# Mutating an antibody Fv against NifT

The target was nitrogen fixation protein NifT from Gammaproteobacteria: MPNVMIRVKDDGGLLFYIAKKDQEDEIASVEKDTDSEWGGKVELTDGSSYYIDPISPRPSFPTTLRFKRAE

The starting Fv, numbered sequentially along each chain, was: VH: QVHLVQSGAEVKEPGSSVTVSCKASGGNFKNTVISWVRQAPGQGLEWMGGINLFLRATTSAQRFQGRVTFTADESTTTVYMDLSSLRSDDTAVYYCARIEYLPTASSPDDDTPLLVSWGQGTLVTVSS VL: EIVMTQSPATLSLSSGERATLSCRASRSDDGYLAWYQQKPGQAPRLLIYDVSILQTGFSARFAGSGSGTEFTLTISSLQSEDSAIYYCQQADIHAIYTFGQGTKVEIK

Predicted starting complex, target first:
């Protein structure tokens, strides 16, 4: 389960950074994306996917979270 | 390979402030996480806090909150630790260290943050 | 907060003896246990991480073990270059670190 750093871009989008790999990408979509709940399947702009058990309430960004690779 | 070079030793008066610099070379500076650890003479290691350049965020250990500030200059690949209201028990060697995320034994996708690359240390002496 | 407690404070042994260093965490969490070696006048060096993984550049005489709140560093045959202070350390994913107070290992 990688540690993933997430921060807000100037345009309001989210950057997704895996420090171990020095791999940075943008989040294209989040399955559950409301003020009360955030997470599930997270898709990156390169087409890859990761999963996190939904968090309630929505996290304050920037933060570090542990993800699973999507299957 | 990451290399960290710190500024030279300083002698300070009580009540003043000190800035210790830590120049990083190698690696991806814009996404670097730097921690600061100090060691008083004859004492153990004390984590002070640090700066996460990807998150653009700092963390300070509770005992230093209100006195320590961490900043960075991307153009010189340098991070700074500023400690204010100095007193004699702030006499210590101050280290910067770069955090790296190393794989665990159970899975290559699992990782742990570790203080891997260390600066040479900076002695700050606060006169009594 | 997690408090890391090391014992003994000083361990004086003859060359070739087995050294055993203990580290206890005040609670178990999802953090990771590491050991650092520090020689006089030098910065600490990462020795062992994830409880038992030996860092490149160290002899296989060093071994780490433990689980839960109790952890051990063992030096199987103490050499003169192993004289140092050893610190255990635990961290969480937010890079908040706690060090033990250290165990000094010396050759008598």
């Amino acid at each position: 389960m990688p540690n993933v750093m997430i921060r807000v871009k100037d345009d309001g989008g989210l950057l997704f950074y895996i420090a171990k790999k020095d791999q940075e990408d943008e989040i294209a979509s989040v399955e559950k994306d409301t003020d009360s709940e955030w997470g599930g399947k997270v898709e990156l702009t390169d087409g890859s996917s990761y999963y996190i058990d939904p968090i309630s309430p929505r996290p304050s960004f920037p933060t570090t979270l542990r993800f699973k690779r999507a299957e | 390979q990451v290399h960290l070079v710190q500024s030279g030793a300083e002698v300070k008066e009580p009540g003043s402030s000190v800035t210790v610099s830590c120049k990083a070379s190698g690696g991806n500076f814009k996404n670097t996480v730097i921690s600061w650890v100090r060691q008083a003479p004859g004492q153990g290691l004390e984590w002070m806090g640090g700066i996460n350049l990807f998150l653009r965020a700092t963390t300070s250990a509770q005992r230093f909150q209100g006195r320590v500030t961490f900043t960075a200059d991307e153009s010189t690949t340098t991070v700074y630790m500023d400690l204010s209201s100095l007193r004699s028990d702030d006499t210590a060697v101050y280290y910067c260290a770069r955090i790296e995320y190393l794989p665990t034994a159970s899975s290559p996708d699992d990782d742990t943050p570790l203080l891997v690359s260390w600066g040479q240390g900076t002695l700050v002496t606060v006169s009594s | 907060e997690i408090v890391m407690t090391q014992s003994p404070a000083t361990l004086s042994l003859s060359s070739g003896e087995r050294a055993t260093l203990s580290c206890r965490a005040s609670r178990s969490d999802d953090g990771y246990l590491a050991w650092y070696q520090q020689k006089p006048g030098q910065a600490p060096r990462l020795l062992i991480y994830d409880v038992s993984i030996l860092q490149t550049g160290f002899s296989a005489r060093f071994a780490g073990s433990g689980s839960g709140t109790e952890f051990t560093l063992t030096i199987s045959s103490l050499q003169s270059e192993d004289s140092a202070i050893y610190y255990c350390q635990q961290a969480d994913i937010h890079a908040i670190y706690t060090f033990g107070q250290g165990t000094k290992v010396e050759i008598k």

All structures were computed rather than measured, so every effect on binding is a prediction.

## Variant 1: heavy-chain Arg56Val

Due to heavy-chain Arg56Val, the predicted interaction was undermined. This CDR-H2 arginine had sat near target Arg7, whereas valine made no steady contact with the target. Separating two positive charges would ordinarily help, so the contacts did not explain the loss. The starting design remained the running best.

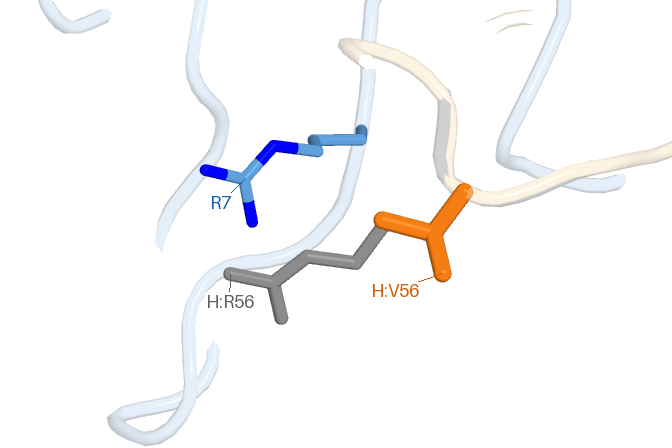
Heavy-chain Arg56Val is shown near target Arg7, with the old side chain gray, the new one orange and the target blue. Each close-up shows one of several predicted models, with close polar atoms joined by dashes; the discussion ignores those that don't recur across predictions.

## Variant 2: heavy-chain Asp111Gln

For heavy-chain Asp111Gln, the computed change in binding was essentially none. In CDR-H3, glutamine kept a backbone hydrogen bond to target Asn3 and packing against target Lys20, but lost aspartate's other contacts with Asn3. Heavy-chain Tyr101 also left target Asn3, and heavy-chain Asp109 lost its backbone hydrogen bond with target Met1. These contacts seemed dispensable, but the mutation was not kept.

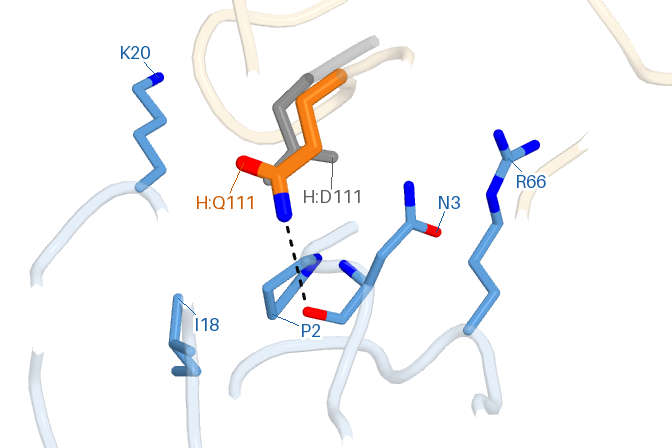
Heavy-chain Asp111Gln is shown among target Pro2, Asn3, Ile18, Lys20 and Arg66.

## Variant 3: heavy-chain Val33Leu

With heavy-chain Val33Leu, the complex was expected to form about as readily as before. Valine in CDR-H1 had only grazed target Met5, and the longer leucine packed against it. The added hydrophobic contact brought no clear benefit, and valine stayed.

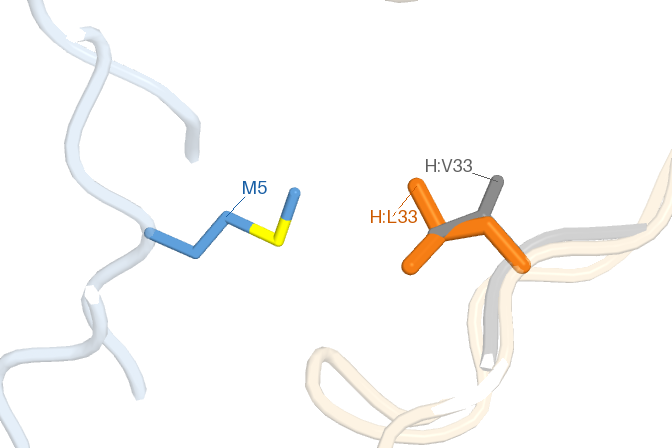
Heavy-chain Val33Leu is shown beside target Met5.

## Variant 4: heavy-chain Asn31Ile

Heavy-chain Asn31Ile weakened the modelled interaction. Both residues at this CDR-H1 position rested against target Tyr17, but other contacts changed. Heavy-chain Asn28 lost its hydrogen bond to target Asp22, while heavy-chain Phe54 and Tyr101 lost packing against target Glu24 and Asn3, respectively. The branched, nonpolar side chain may have shifted how the loops sat, and it was not retained.

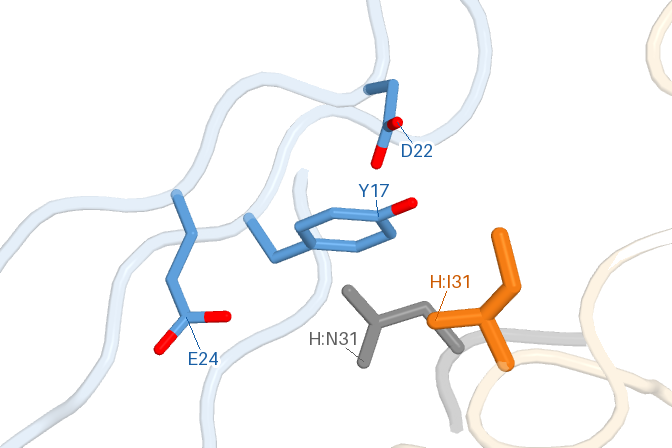
Heavy-chain Asn31Ile is shown with target Tyr17, Asp22 and Glu24.

## Variant 5: heavy-chain Phe54Leu + Tyr101Trp + Pro103Ile + Asp109Leu

The predicted change in binding for heavy-chain Phe54Leu + Tyr101Trp + Pro103Ile + Asp109Leu was a large decrease. Phe54 in CDR-H2 had covered target strand residues Met5, Ile6, Arg7, Leu15, Tyr17 and Glu24. In CDR-H3, Tyr101 had lain against target Asn3, Met5, Ala19 and Lys20, Pro103 had brushed target Lys20, and Asp109 had formed a salt bridge with target Arg69.

The variant could not be placed reliably on the target and was dropped. Reshaping two aromatic contacts while removing a charge pair was plausibly too disruptive, but no single mutation could be blamed.

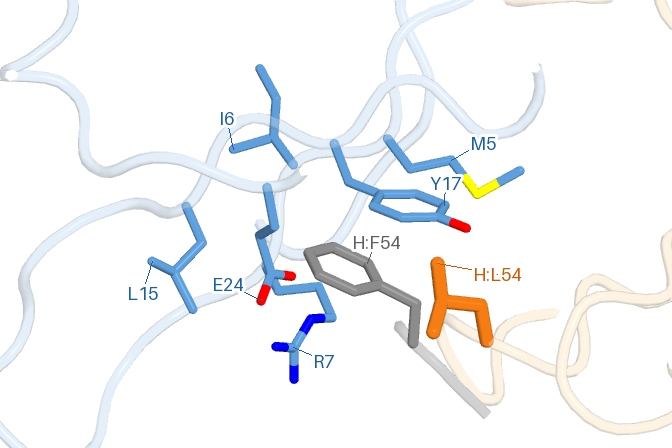
Heavy-chain Phe54Leu is shown with target Met5, Ile6, Arg7, Leu15, Tyr17 and Glu24.

## Variant 6: heavy-chain Pro108Met

When the binder carried heavy-chain Pro108Met, its complex was predicted to form about as readily. This CDR-H3 position kept its backbone hydrogen bond to target Lys20, a contact that apparently did not require proline. Heavy-chain Asp109 gained a backbone hydrogen bond to the same lysine, without evident advantage. The running best was unchanged.

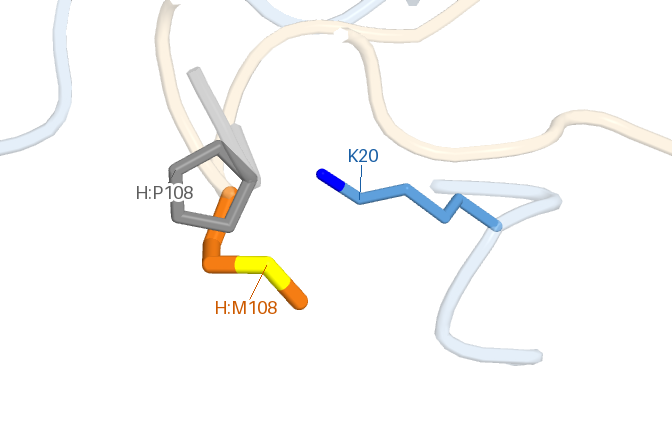
Heavy-chain Pro108Met is shown beside target Lys20.

## Variant 7: heavy-chain Asn31Gln + Tyr101Ser + Asp109Glu + Asp110Leu

Due to heavy-chain Asn31Gln + Tyr101Ser + Asp109Glu + Asp110Leu, the computed interaction was severely undermined. No dependable bound arrangement emerged, so only the old contacts offered clues. Serine removed the ring at heavy-chain position 101, and leucine removed the CDR-H3 charge that had paired with target Arg66. The other two mutations lengthened side chains that had met target Tyr17 and Arg69. Any of these could have contributed, and none was kept.

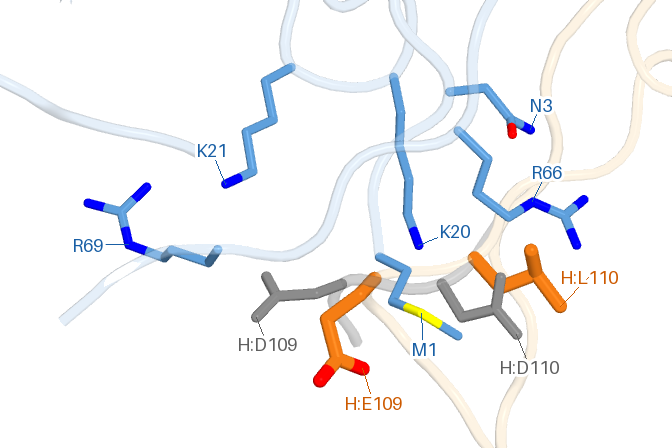
Heavy-chain Asp109Glu + Asp110Leu is shown with target Met1, Asn3, Lys20, Lys21, Arg66 and Arg69.

## Variant 8: heavy-chain Pro103Asp

For heavy-chain Pro103Asp, the predicted change in binding was an increase. Proline had scarcely reached Lys20, in a helical segment of the target, whereas aspartate formed a salt bridge with it. Giving that positive side chain a negative partner probably explained the gain, although replacing proline may also have let CDR-H3 adjust. This variant became the running best.

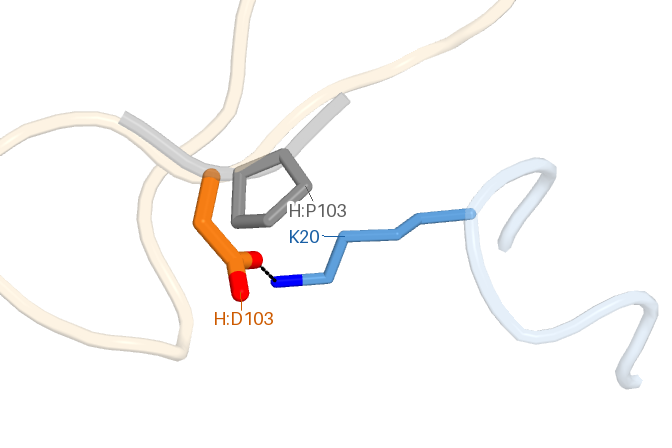
Heavy-chain Pro103Asp is shown beside target Lys20.

## Variant 9: heavy-chain Leu55Trp

With heavy-chain Leu55Trp added, the complex was expected to form far less readily. Leucine in CDR-H2 had fitted against target Met5, Pro62 and Thr63, but the tryptophan variant found no reliable placement. Its bulky double ring was probably too large for that space, and leucine was retained.

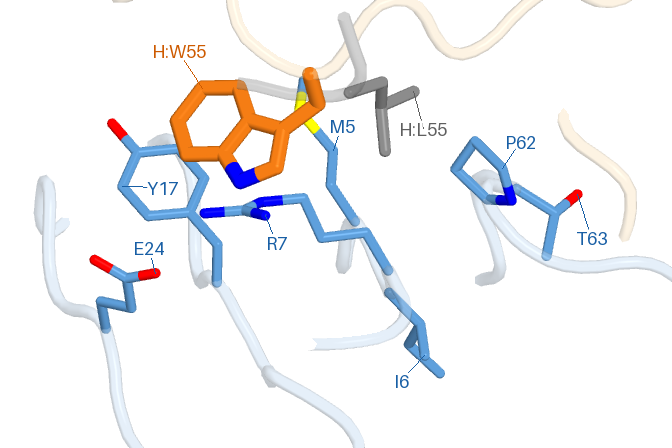
Heavy-chain Leu55Trp is shown among target residues including Met5, Pro62 and Thr63.

## Variant 10: heavy-chain Phe54Met

Heavy-chain Phe54Met greatly weakened the modelled interaction. Methionine still touched target Met5 and Tyr17, but gave up packing against target Arg7, Leu15 and Glu24, along with the backbone hydrogen bond to Arg7. Heavy-chain Asn28 lost its hydrogen bond to target Asp22, and heavy-chain Asn31 left target Tyr17.

Gains elsewhere, including heavy-chain Leu55 against target Arg7, did not compensate. A flexible chain apparently could not cover these strands as a flat ring did, so phenylalanine stayed.

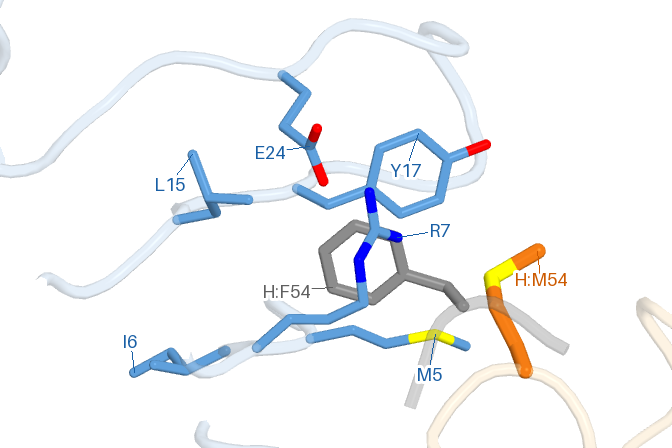
Heavy-chain Phe54Met is shown with target Met5, Ile6, Arg7, Leu15, Tyr17 and Glu24.

## Variant 11: heavy-chain Asn31Glu

The computed effect of heavy-chain Asn31Glu on binding was a large decrease. Glutamate gave up the packing against target Tyr17 and brought a negative charge near target Asp22, which lost its hydrogen bond with heavy-chain Asn28. Repulsion probably added to the cost of replacing asparagine, already seen with isoleucine. New contacts, such as heavy-chain Asn52 against target Met5, did not rescue the variant, and it was dropped.

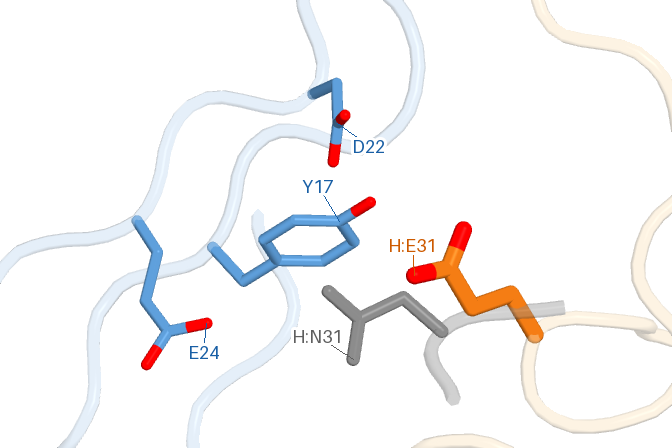
Heavy-chain Asn31Glu is shown with target Tyr17, Asp22 and Glu24.

## Variant 12: heavy-chain Tyr101Phe + light-chain Gln55Ala + His94Asn + Ile96Leu

When the binder underwent heavy-chain Tyr101Phe + light-chain Gln55Ala + His94Asn + Ile96Leu, its complex was predicted to form more readily. Phenylalanine kept tyrosine's packing against target Asn3, Met5, Ala19 and Lys20, suggesting that the hydroxyl was unnecessary. Light-chain position 94 in CDR-L3 lost its contact with target Thr64. Light-chain positions 55 in CDR-L2 and 96 in CDR-L3 had no lasting target contact before or after.

Heavy-chain Asp111 shifted its packing from target Asn3 to Pro2, and light-chain Ile93 also left target Asn3. These changes did not clearly explain the gain, and no mutation could be credited alone. All four joined heavy-chain Pro103Asp in the running best.

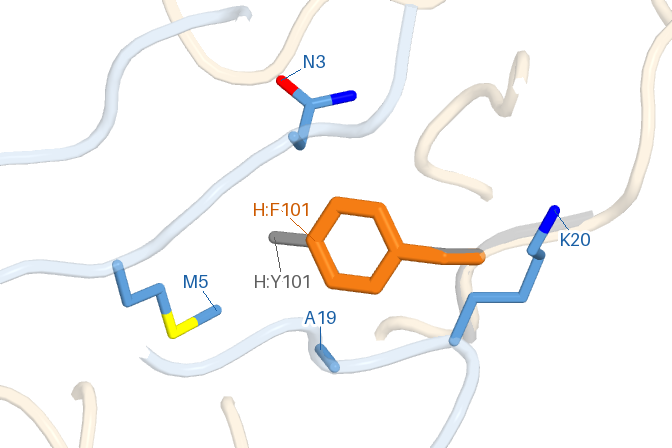
Heavy-chain Tyr101Phe is shown with target Asn3, Met5, Ala19 and Lys20.

## Variant 13: heavy-chain Phe54Ile + Leu55Phe + Asp110Glu + light-chain Ile93Val

Due to heavy-chain Phe54Ile + Leu55Phe + Asp110Glu + light-chain Ile93Val, the predicted interaction was strongly undermined. Heavy-chain Ile54 kept the backbone hydrogen bond to target Arg7 but packed only against target Met5 and Tyr17. Heavy-chain Phe55 added contact with target Thr64, which light-chain position 93 still touched. Heavy-chain Glu110 preserved the salt bridge with target Arg66 but lost a hydrogen bond to the backbone of target Met1.

Heavy-chain Asn31 gained a hydrogen bond to target Asp22, and heavy-chain Arg56 a salt bridge with target Asp10. Reduced coverage at position 54 may have outweighed these gains, echoing Phe54Met, though this variant did not isolate it. The set was discarded.

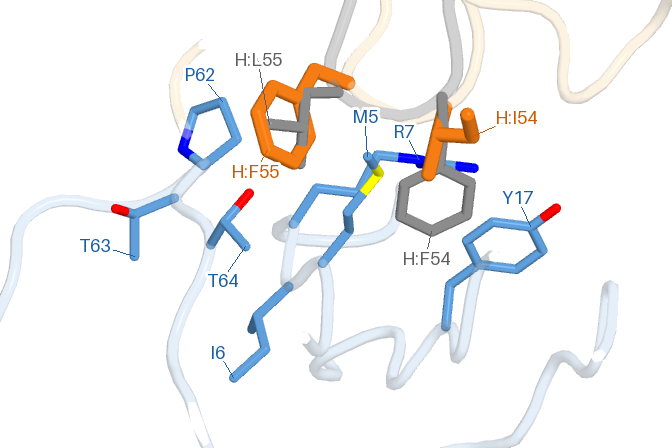
Heavy-chain Phe54Ile + Leu55Phe is shown among target residues including Met5, Arg7, Tyr17, Pro62, Thr63 and Thr64.

## Variant 14: heavy-chain Arg56Trp

For heavy-chain Arg56Trp, the modelled change in binding was a large decrease. Like valine earlier, tryptophan removed the positive charge near target Arg7 without establishing a contact of its own. The hydrogen bond between heavy-chain Asn28 and target Asp22 also disappeared. Arginine stayed, although its direct contacts did not reveal why it mattered.

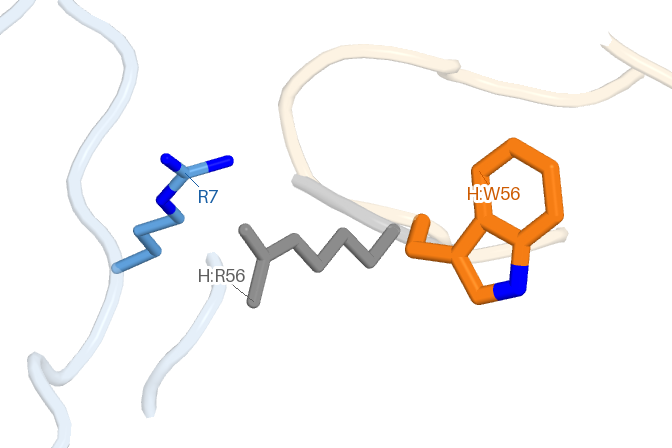
Heavy-chain Arg56Trp is shown near target Arg7.

## Variant 15: heavy-chain Asn31Asp + Arg56Thr + Asp109Glu + light-chain Ile93Met

With heavy-chain Asn31Asp + Arg56Thr + Asp109Glu + light-chain Ile93Met, the complex was expected to form far less readily. Heavy-chain Asp31 added a hydrogen bond to target Tyr17 but placed its charge near target Asp22, which again lost its bond with heavy-chain Asn28. Heavy-chain Thr56 made no steady target contact, and heavy-chain Glu109 traded the salt bridge with target Arg69 for glancing contacts. Light-chain Met93 gained packing against target Asn3. Repulsion, the broken salt bridge and the missing arginine were all plausible causes, and the running best stood.

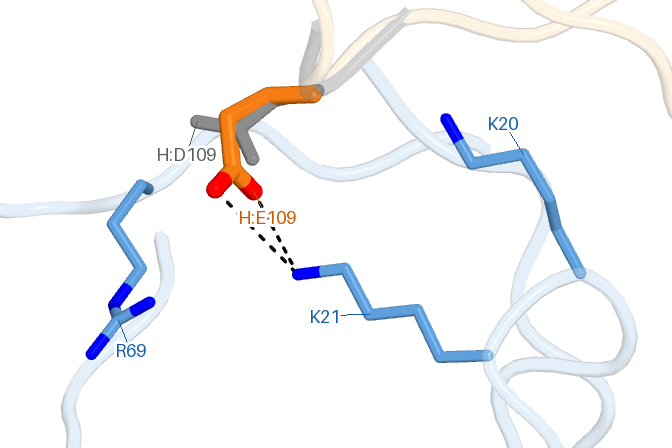
Heavy-chain Asp109Glu is shown with target Lys20, Lys21 and Arg69.

## The final design and what NifT wants from a binder

Variant 12 was the overall best, carrying heavy-chain Tyr101Phe + Pro103Asp and light-chain Gln55Ala + His94Asn + Ile96Leu. It was predicted to bind far better than the starting design, with moderate confidence in its interface.

Its sequence was: VH: QVHLVQSGAEVKEPGSSVTVSCKASGGNFKNTVISWVRQAPGQGLEWMGGINLFLRATTSAQRFQGRVTFTADESTTTVYMDLSSLRSDDTAVYYCARIEFLDTASSPDDDTPLLVSWGQGTLVTVSS VL: EIVMTQSPATLSLSSGERATLSCRASRSDDGYLAWYQQKPGQAPRLLIYDVSILATGFSARFAGSGSGTEFTLTISSLQSEDSAIYYCQQADINALYTFGQGTKVEIK

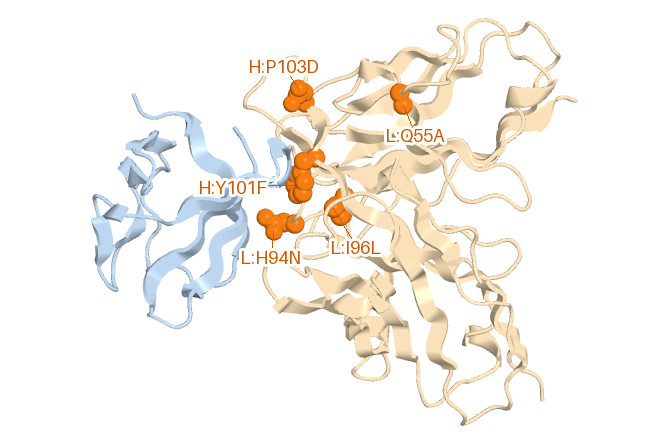
The whole final complex is shown with the target pale blue, the binder pale orange and the side chains that differ from the start as orange spheres.

The predictions favored closely fitted hydrophobic side chains around target Met5. Heavy-chain Phe54 spread its ring across the strands, Leu55 sat beside target Pro62 and Thr63, and Phe101 reached target Ala19 and Lys20. Light-chain Ile93 added packing against target Thr64.

They also favored an acidic CDR-H3, with heavy-chain Asp103, Asp109 and Asp110 paired with target Lys20, Arg69 and Arg66, respectively, although only Asp103 was tested alone. Near target Asp22 and Tyr17, the preferred design kept neutral, polar asparagines at heavy-chain positions 28 and 31.

On the heavy chain, the predictions argued against a nonaromatic residue at position 54, tryptophan at 55, and an acid or isoleucine at 31. They also favored leaving Arg56 in place, despite the like charge beside it.